The target is the large subunit of a bacterial thiosulfate dehydrogenase [quinone]. The binder, a nanobody, addresses a largely helical site bordered by loops.

Target sequence: MKFLAPYEGTIFGVMRILIGLLFMQHGLQKVFGLFGGMPPEAPIFVKWVAGLIELVGGAMVAAGFMTRIAAFLCSGLMAAAYFMAHFGEGFFPIENGGELSILYCWIFLLIAAHGAGKFSVDGDGA

Starting nanobody: QVQLQESGGGLVQAGGSLRLSCAASGGTFVILRMAWFRQAPGKAREFAAGIRWYNGSTDYEDSVKGRFTISRDNAKNTMYLQMNSLKPEDTAVYYCAARGYDPRYALDIFPIFDYWGKGTQVTVSS

Predicted complex (target, then binder):
Amino acid sequence: MKFLAPYEGTIFGVMRILIGLLFMQHGLQKVFGLFGGMPPEAPIFVKWVAGLIELVGGAMVAAGFMTRIAAFLCSGLMAAAYFMAHFGEGFFPIENGGELSILYCWIFLLIAAHGAGKFSVDGDGA
Amino acid sequence: QVQLQESGGGLVQAGGSLRLSCAASGGTFVILRMAWFRQAPGKAREFAAGIRWYNGSTDYEDSVKGRFTISRDNAKNTMYLQMNSLKPEDTAVYYCAARGYDPRYALDIFPIFDYWGKGTQVTVSS
Repeated sequence: MKFLAPYEGTIFGVMRILIGLLFMQHGLQKVFGLFGGMPPEAPIFVKWVAGLIELVGGAMVAAGFMTRIAAFLCSGLMAAAYFMAHFGEGFFPIENGGELSILYCWIFLLIAAHGAGKFSVDGDGA
Repeated sequence: QVQLQESGGGLVQAGGSLRLSCAASGGTFVILRMAWFRQAPGKAREFAAGIRWYNGSTDYEDSVKGRFTISRDNAKNTMYLQMNSLKPEDTAVYYCAARGYDPRYALDIFPIFDYWGKGTQVTVSS
């Protein structure tokens, strides 16, 4: 299964853009009230601090601008989301609702370790 | 579509008891946690009692500990709140809430309750 190997760089670059855009949706929800916004009971810290990290960090990862730092911060937020909001609901992620936060955590960590890649402001190799 | 239906509210004298029920129906969904919130006139909605799905563990707001007991009947998809030794300060609209697997809130560092009932009035007279 080597026919995809020449496209690894392109696949990574497209994945980074899409993951950044998917994450940015949550920032838009919190900061601008899109997609139904946050319920009134949500702490103001979640709305503004997490919302800005998601909005700005997601956009930065998608654009490939200061990619490693932005991705690392986004990864840290997802680790916090898992342990603060999901781990106490059950040990197994399939039961505690935390699979998405785990996946984002590790995808962002991979992006931080790899660098921006193709289609980025930072440039491939940065 | 998940729906939550409260019942059992009413007027009761101080020192009396009420039992609230919350029936969950509709759709296919997995519950992580269910809870009762209450909102007194002119005040913010506050957590009163909660129960975790995976092990049945309960938690209570300090002002209701020892007086309120939350329980569940898995066969009927129904949560109960037994309220004993009621005080005039317990007068509020009581809301049933459930946390499930909603992607909009899956990445948040605080638990967000996805589904809410319409509320039931509890009035405790002096």

The site combines a nonpolar cluster around target Phe23 and Met78, a loop carrying Met38 and Pro39, and the charged Lys30 and Glu89. The nanobody reaches it mainly through CDR3. Numbering is sequential along each chain and follows no antibody scheme. Substitutions are always in the binder, and each variant is compared with the parent, the best design so far. However plausible, all structures and binding effects here are computed rather than measured.

## Variant 1

Leu32→Lys, Arg99→Asn and Ala106→Glu are together predicted to be damaging. Arg99 forms a salt bridge with target Glu89 and a hydrogen bond to the Ala85 backbone; the shorter, neutral Asn keeps neither, a likely cause. Lys32 moves from target Asn96 and Gly97 to His86 and Glu89, while Glu106 retains the backbone bond to His86.

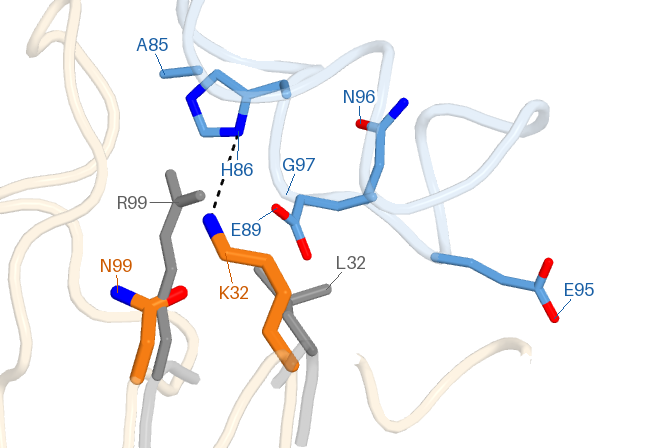
Leu32→Lys and Arg99→Asn (old side chains gray, new orange) with target Ala85, His86 and Glu89 (blue). Only one of the repeated predictions is pictured each time, with dashes for its possible hydrogen bonds; some don't hold up in repeat predictions, and the text doesn't count them.

## Variant 2

Arg52→Tyr, Arg104→Phe and Asp108→Tyr are predicted to be tolerated, without gain, so the parent stays. Tyr108 trades the salt bridge to target Lys30 for packing and a hydrogen bond to Gln29. Phe104 rests against target Gln29 and Phe35, and Tyr52 bonds to Glu89 instead of Gly88. Gains and losses may cancel.

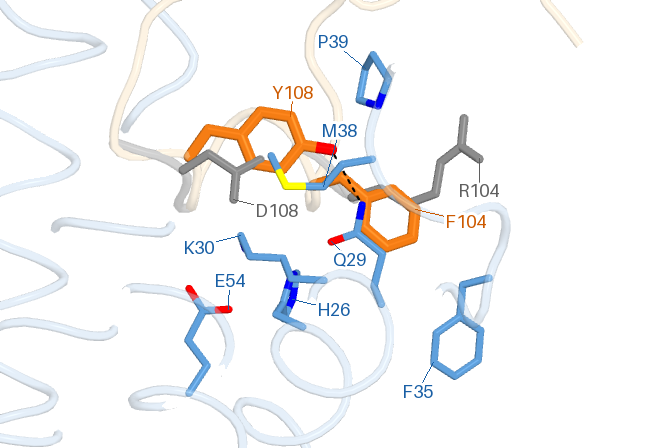
Asp108→Tyr and Arg104→Phe with target Gln29, Lys30 and Phe35.

## Variant 3

For Arg33→Ser with Ile109→Val, the predicted effect is neutral, and neither is kept. Ser33 hydrogen-bonds to target Glu89, against which Arg only packs. The smaller Val109 loses target Val46 but holds Ala80, Ala81 and Met84.

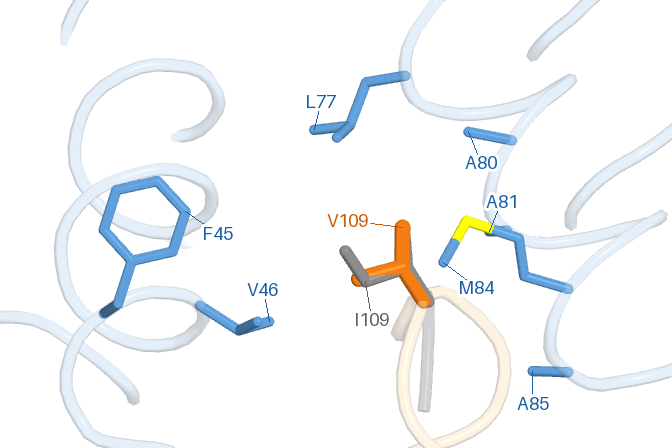
Ile109→Val with target Val46, Ala80, Ala81 and Met84.

## Variant 4

Arg99→Thr with Leu107→Ala is expected to reduce affinity sharply. The complex cannot be modelled reliably. In the parent, Leu107 sits among target Phe23, His26, Met78, Leu100, Ser101 and Tyr104. Ala is probably too small for that space, though losing Arg99's salt bridge may also count.

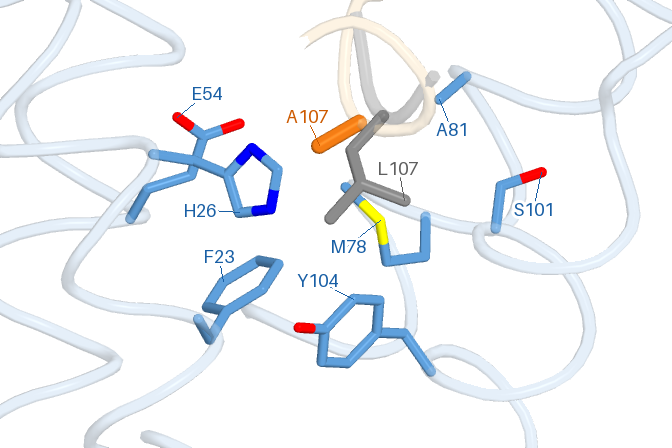
Leu107→Ala with target Phe23, His26, Met78 and Tyr104.

## Variant 5

Arg52→Thr and Ile112→Phe leave predicted affinity about unchanged, and the parent stands. Thr52 gives up the hydrogen bond to the target Gly88 backbone and lies against Glu89. Phe112 keeps target Met38 and Pro39 but not Ala42, suggesting that this loop accepts an aromatic ring.

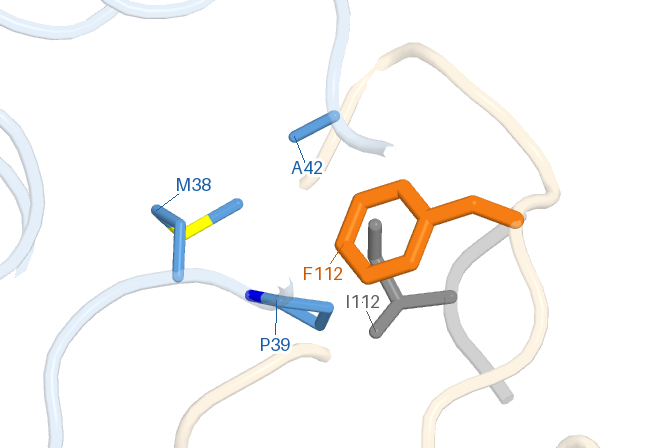
Ile112→Phe with target Met38, Pro39 and Ala42.

## Variant 6

Tyr105→Ala and Pro111→Asn are predicted to destabilize the complex severely, and its arrangement becomes uncertain. In the parent, Tyr105 covers target Met38 and Pro39, and Pro111 touches target Ala85. Removing the aromatic ring, loosening CDR3 by replacing proline, or both could be responsible.

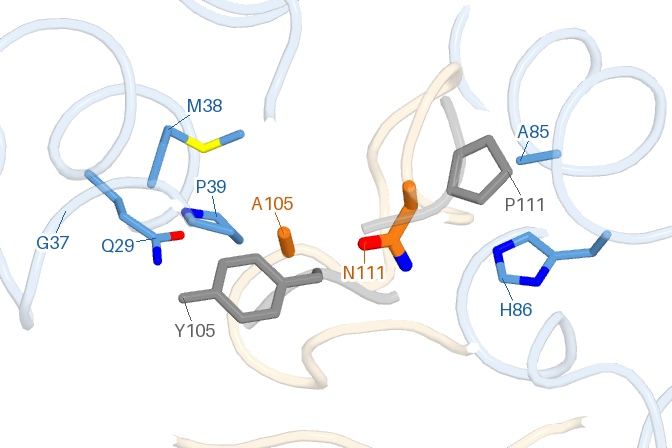
Tyr105→Ala and Pro111→Asn with target Met38, Pro39 and Ala85.

## Variant 7

The predicted effect of Tyr54→Lys, Tyr105→Leu and Ile109→Val is strongly negative. No dependable structure emerges. Since Val109 is tolerated in variant 3, suspicion falls on the lost rings: Tyr54 against target Glu89 and Gly90, and Tyr105 against target Met38 and Pro39.

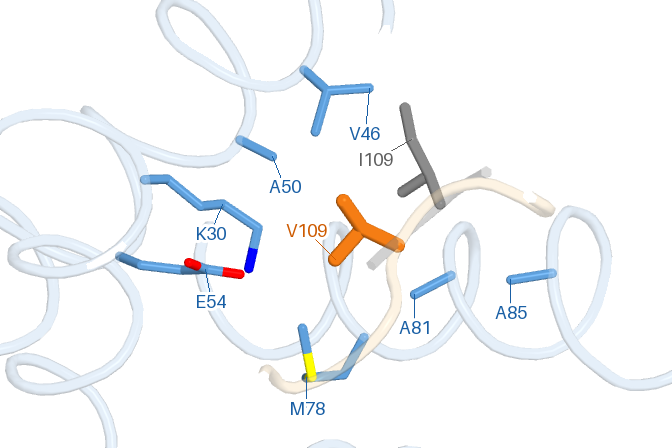
Ile109→Val with target Val46, Met78 and Ala81.

## Variant 8

Arg33→Ser with Ile112→Phe is predicted to be advantageous, and this becomes the parent. The Ser33 hydroxyl suits the target Glu89 carboxylate, replacing packing with a hydrogen bond, and Phe112 lies on target Met38 and Pro39. Each makes the same contacts in an earlier neutral pairing, so the benefit may depend on the combination.

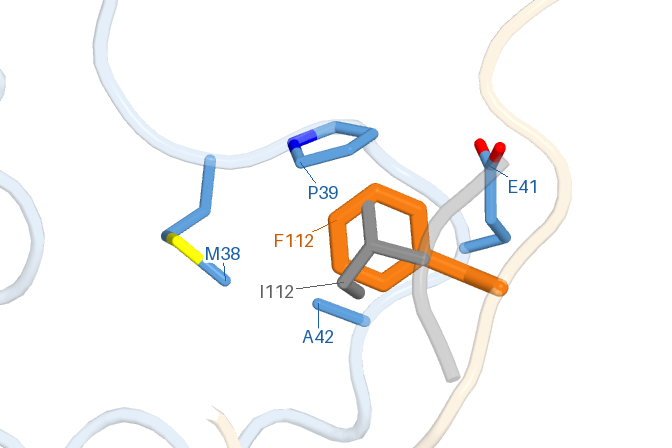
Ile112→Phe with target Met38, Pro39 and Glu41.

## Variant 9

Leu32→Ile and Leu107→Ile are predicted to be tolerated but bring no advantage and are dropped. Ile107 keeps leucine's target neighbours except Ser101, and Ile32 touches target Glu89 and Asn96. Preserving nonpolar bulk appears to be enough here.

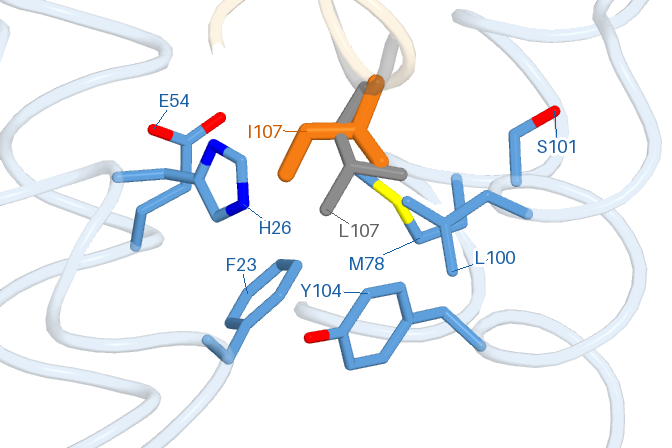
Leu107→Ile with target Phe23, Met78, Leu100 and Ser101.

## Variant 10

Asp108→Ser with the reversion Phe112→Ile is expected to reduce affinity. Ser108 loses the salt bridge to target Lys30 and, unlike Tyr in variant 2, offers little in return. Ile112 regains target Ala42, but undoing part of variant 8 may also contribute to the decline.

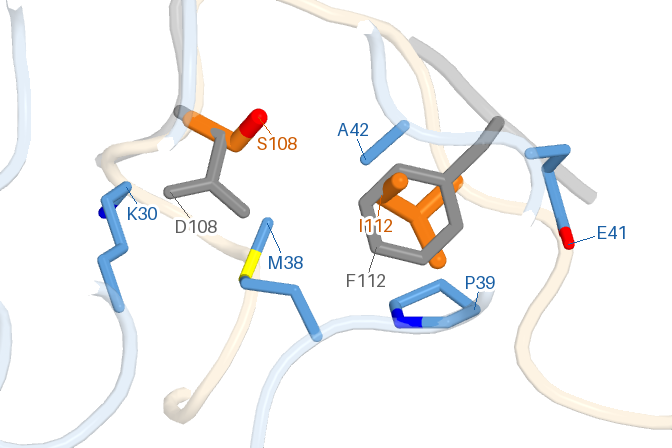
Phe112→Ile and Asp108→Ser with target Lys30, Met38 and Ala42.

## Variant 11

Ser33→Arg, Phe112→Ile and Phe113→Ser are predicted to be highly damaging. Arg33 gains a salt bridge to target Glu89, but Ile112 leaves the Met38 loop for Glu89, and binder Arg52 and Arg99 lose their bonds to the target backbone. Phe113 only grazes target Glu41, so its role may be to support the shape of CDR3.

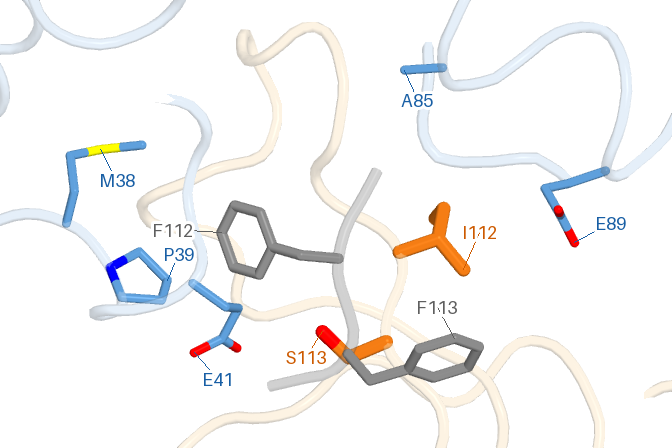
Phe112→Ile and Phe113→Ser with target Met38, Glu41 and Glu89.

## Variant 12

Arg52→Thr and Asn55→Ser are predicted to stabilize the complex, and both carry forward. Thr52 stays against target Glu89 while losing the bond to Gly88; residue 55 only brushes Glu89 and Gly90 in either form. These contacts do not explain the gain.

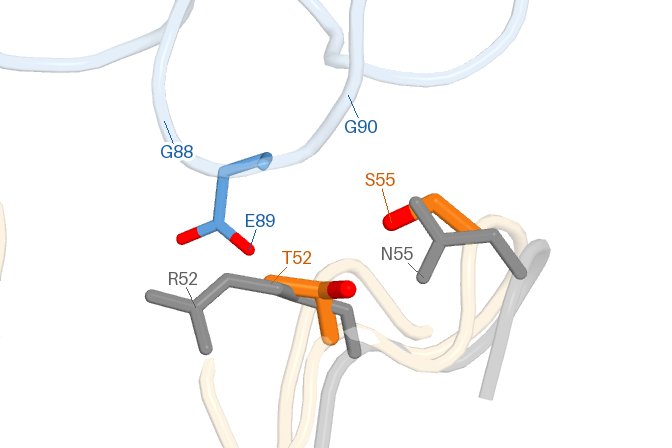
Arg52→Thr and Asn55→Ser with target Gly88, Glu89 and Gly90.

## Variant 13

With Ser55→Gly, Tyr101→Phe and Asp108→Arg, the predicted effect is negative. Charge reversal at 108 removes the salt bridge and probably repels target Lys30; the Arg settles on Ala85. Phe101 loses target Gly97 and Gly55 makes no lasting contact, so the cost may be shared.

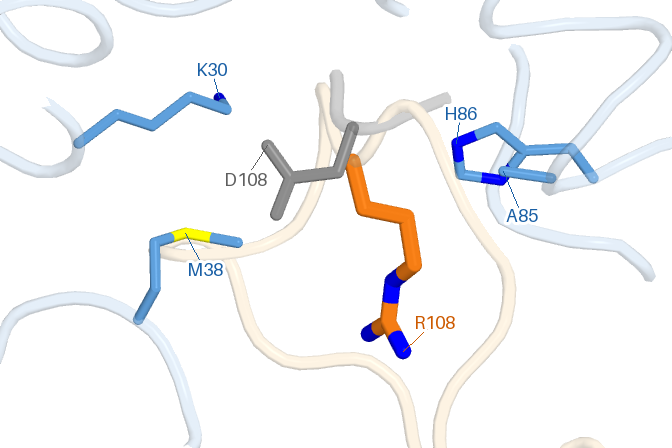
Asp108→Arg with target Lys30 and Ala85.

## Variant 14

Tyr54→Thr with Leu107→Pro is expected to reduce affinity greatly. The binder cannot be placed with confidence. Proline restricts the backbone and, like Ala in variant 4, probably cannot fill the space by target Phe23 and Met78. Removing the Tyr54 ring from target Glu95 may add to the loss.

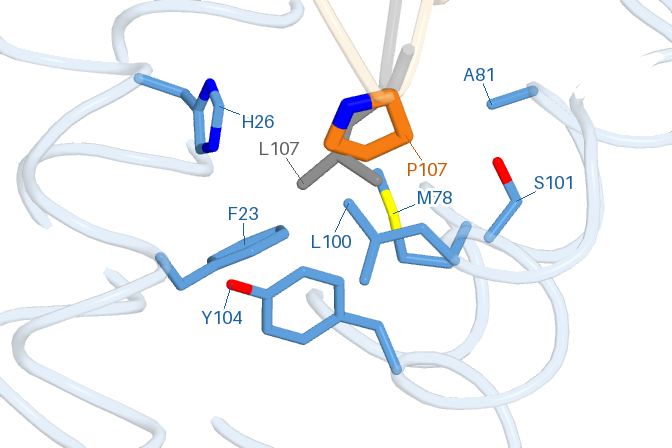
Leu107→Pro with target Phe23, Met78 and Tyr104.

## Variant 15

Thr52→Asn and Phe112→Met are predicted to destabilize the complex. Asn52 restores the bond to target Gly88, and Met112 touches target Met38 and Ala42 as well as Pro39. Binder Arg104, however, loses its bond to the target Phe35 backbone. That loss or methionine's flexibility may outweigh the added contacts.

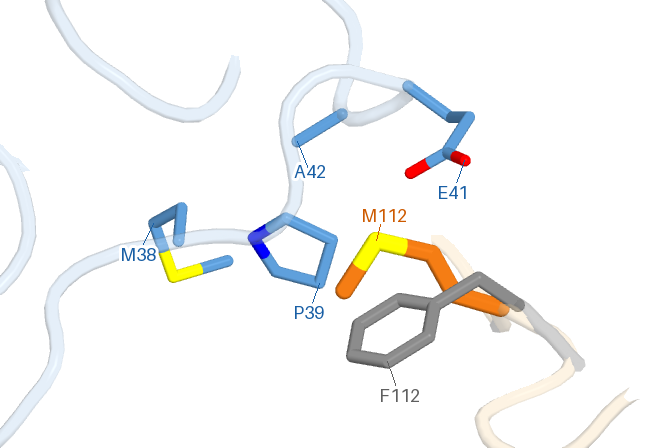
Phe112→Met with target Met38, Pro39 and Ala42.

## Variant 16

Together, Ser55→Asn, Arg104→Thr and Phe110→Trp are predicted to be damaging. Trp110 adds target Phe45 to Pro43 and Val46, and Asn55 stays marginal. Thr104 keeps its backbone bond to target His26 but loses the bond to Phe35, a possible cause that this variant does not isolate.

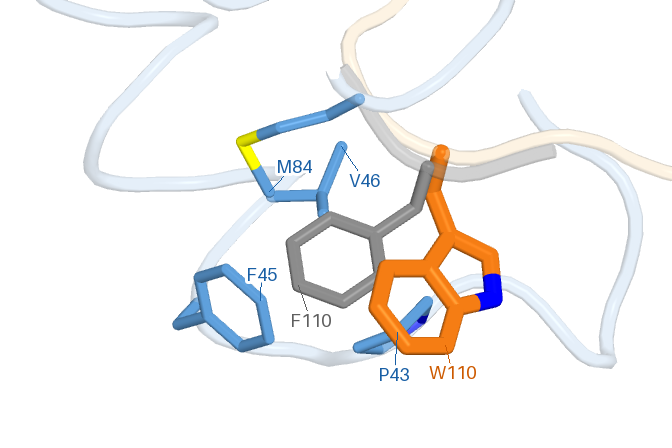
Phe110→Trp with target Pro43, Phe45 and Val46.

## Variant 17

Thr52→Leu with Tyr105→Trp has a negative predicted effect. Leu52 still lies against target Glu89. Trp105 covers target Met38 and Pro39 but loses Gln29 and the hydrogen bond to the Gly37 backbone, suggesting that tyrosine's shape and hydroxyl fit better. Binder Arg104 again loses its bond to target Phe35.

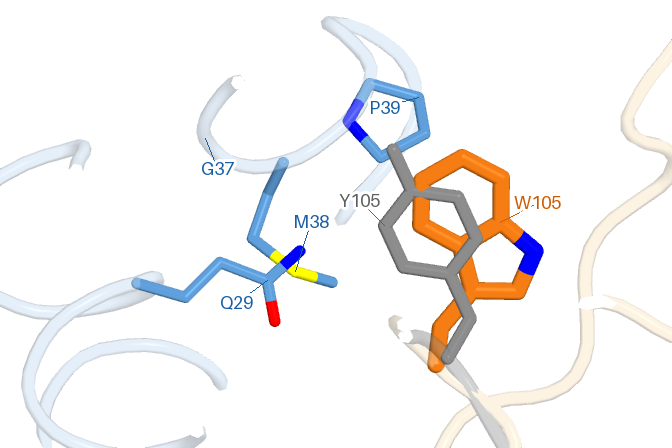
Tyr105→Trp with target Gln29, Gly37, Met38 and Pro39.

## Variant 18

Thr28→Asp, Ile109→Val and Pro111→Ala are expected to enhance affinity, and all are kept. Val109 adds target Met84 to Val46, Ala80 and Ala81, Ala111 eases away from target Ala85, and binder Phe110 gains Ala42. Asp28 makes no persistent contact. Smaller side chains may let CDR3 seat better, though no single substitution can be credited.

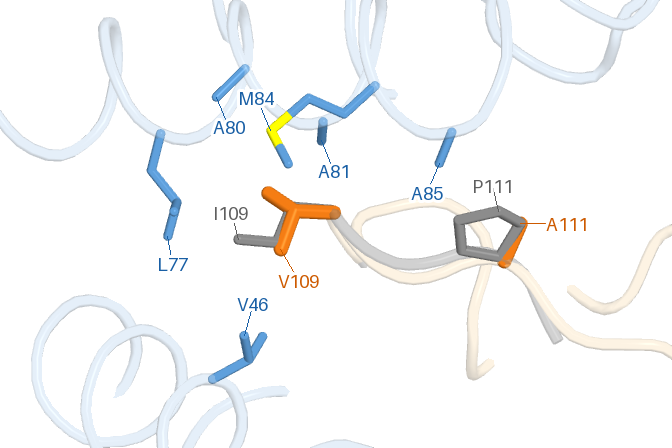
Ile109→Val and Pro111→Ala with target Val46, Met84 and Ala85.

## Final design

Variant 18 is the best overall, with a confidently modelled interface and much better predicted binding than the start. It carries Thr28→Asp, Arg33→Ser, Arg52→Thr, Asn55→Ser, Ile109→Val, Pro111→Ala and Ile112→Phe.

Final sequence: QVQLQESGGGLVQAGGSLRLSCAASGGDFVILSMAWFRQAPGKAREFAAGITWYSGSTDYEDSVKGRFTISRDNAKNTMYLQMNSLKPEDTAVYYCAARGYDPRYALDVFAFFDYWGKGTQVTVSS

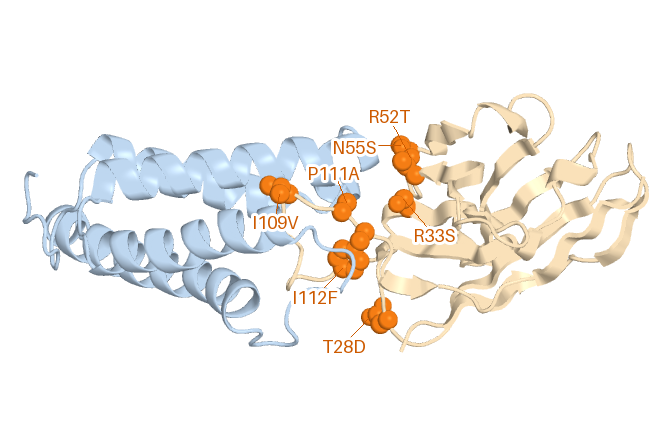
The final complex, with the target pale blue, the binder pale orange and the substituted side chains as orange spheres.

## What this target wants

The predictions favor an interface carried by a largely nonpolar CDR3. Binder position 107 suits Leu or Ile among target Phe23, Met78 and Tyr104, and 109 suits Val or Ile against Ala80 and Ala81. The target loop from Met38 to Pro43 is best covered by binder Tyr105, Phe110 and Phe112.

Among polar contacts, the predictions favor binder Arg99 paired with target Glu89, flanked by the small Ser33 and Thr52. Binder Asp108 complements target Lys30, although a Tyr that makes other contacts appears acceptable.

Variants that shorten Arg99, put Ala or Pro at 107, replace Tyr105 or Phe113, or put Ser or Arg at 108 are all predicted to bind less well. Each carries other substitutions too, so individual blame is an inference, but these are the changes to avoid.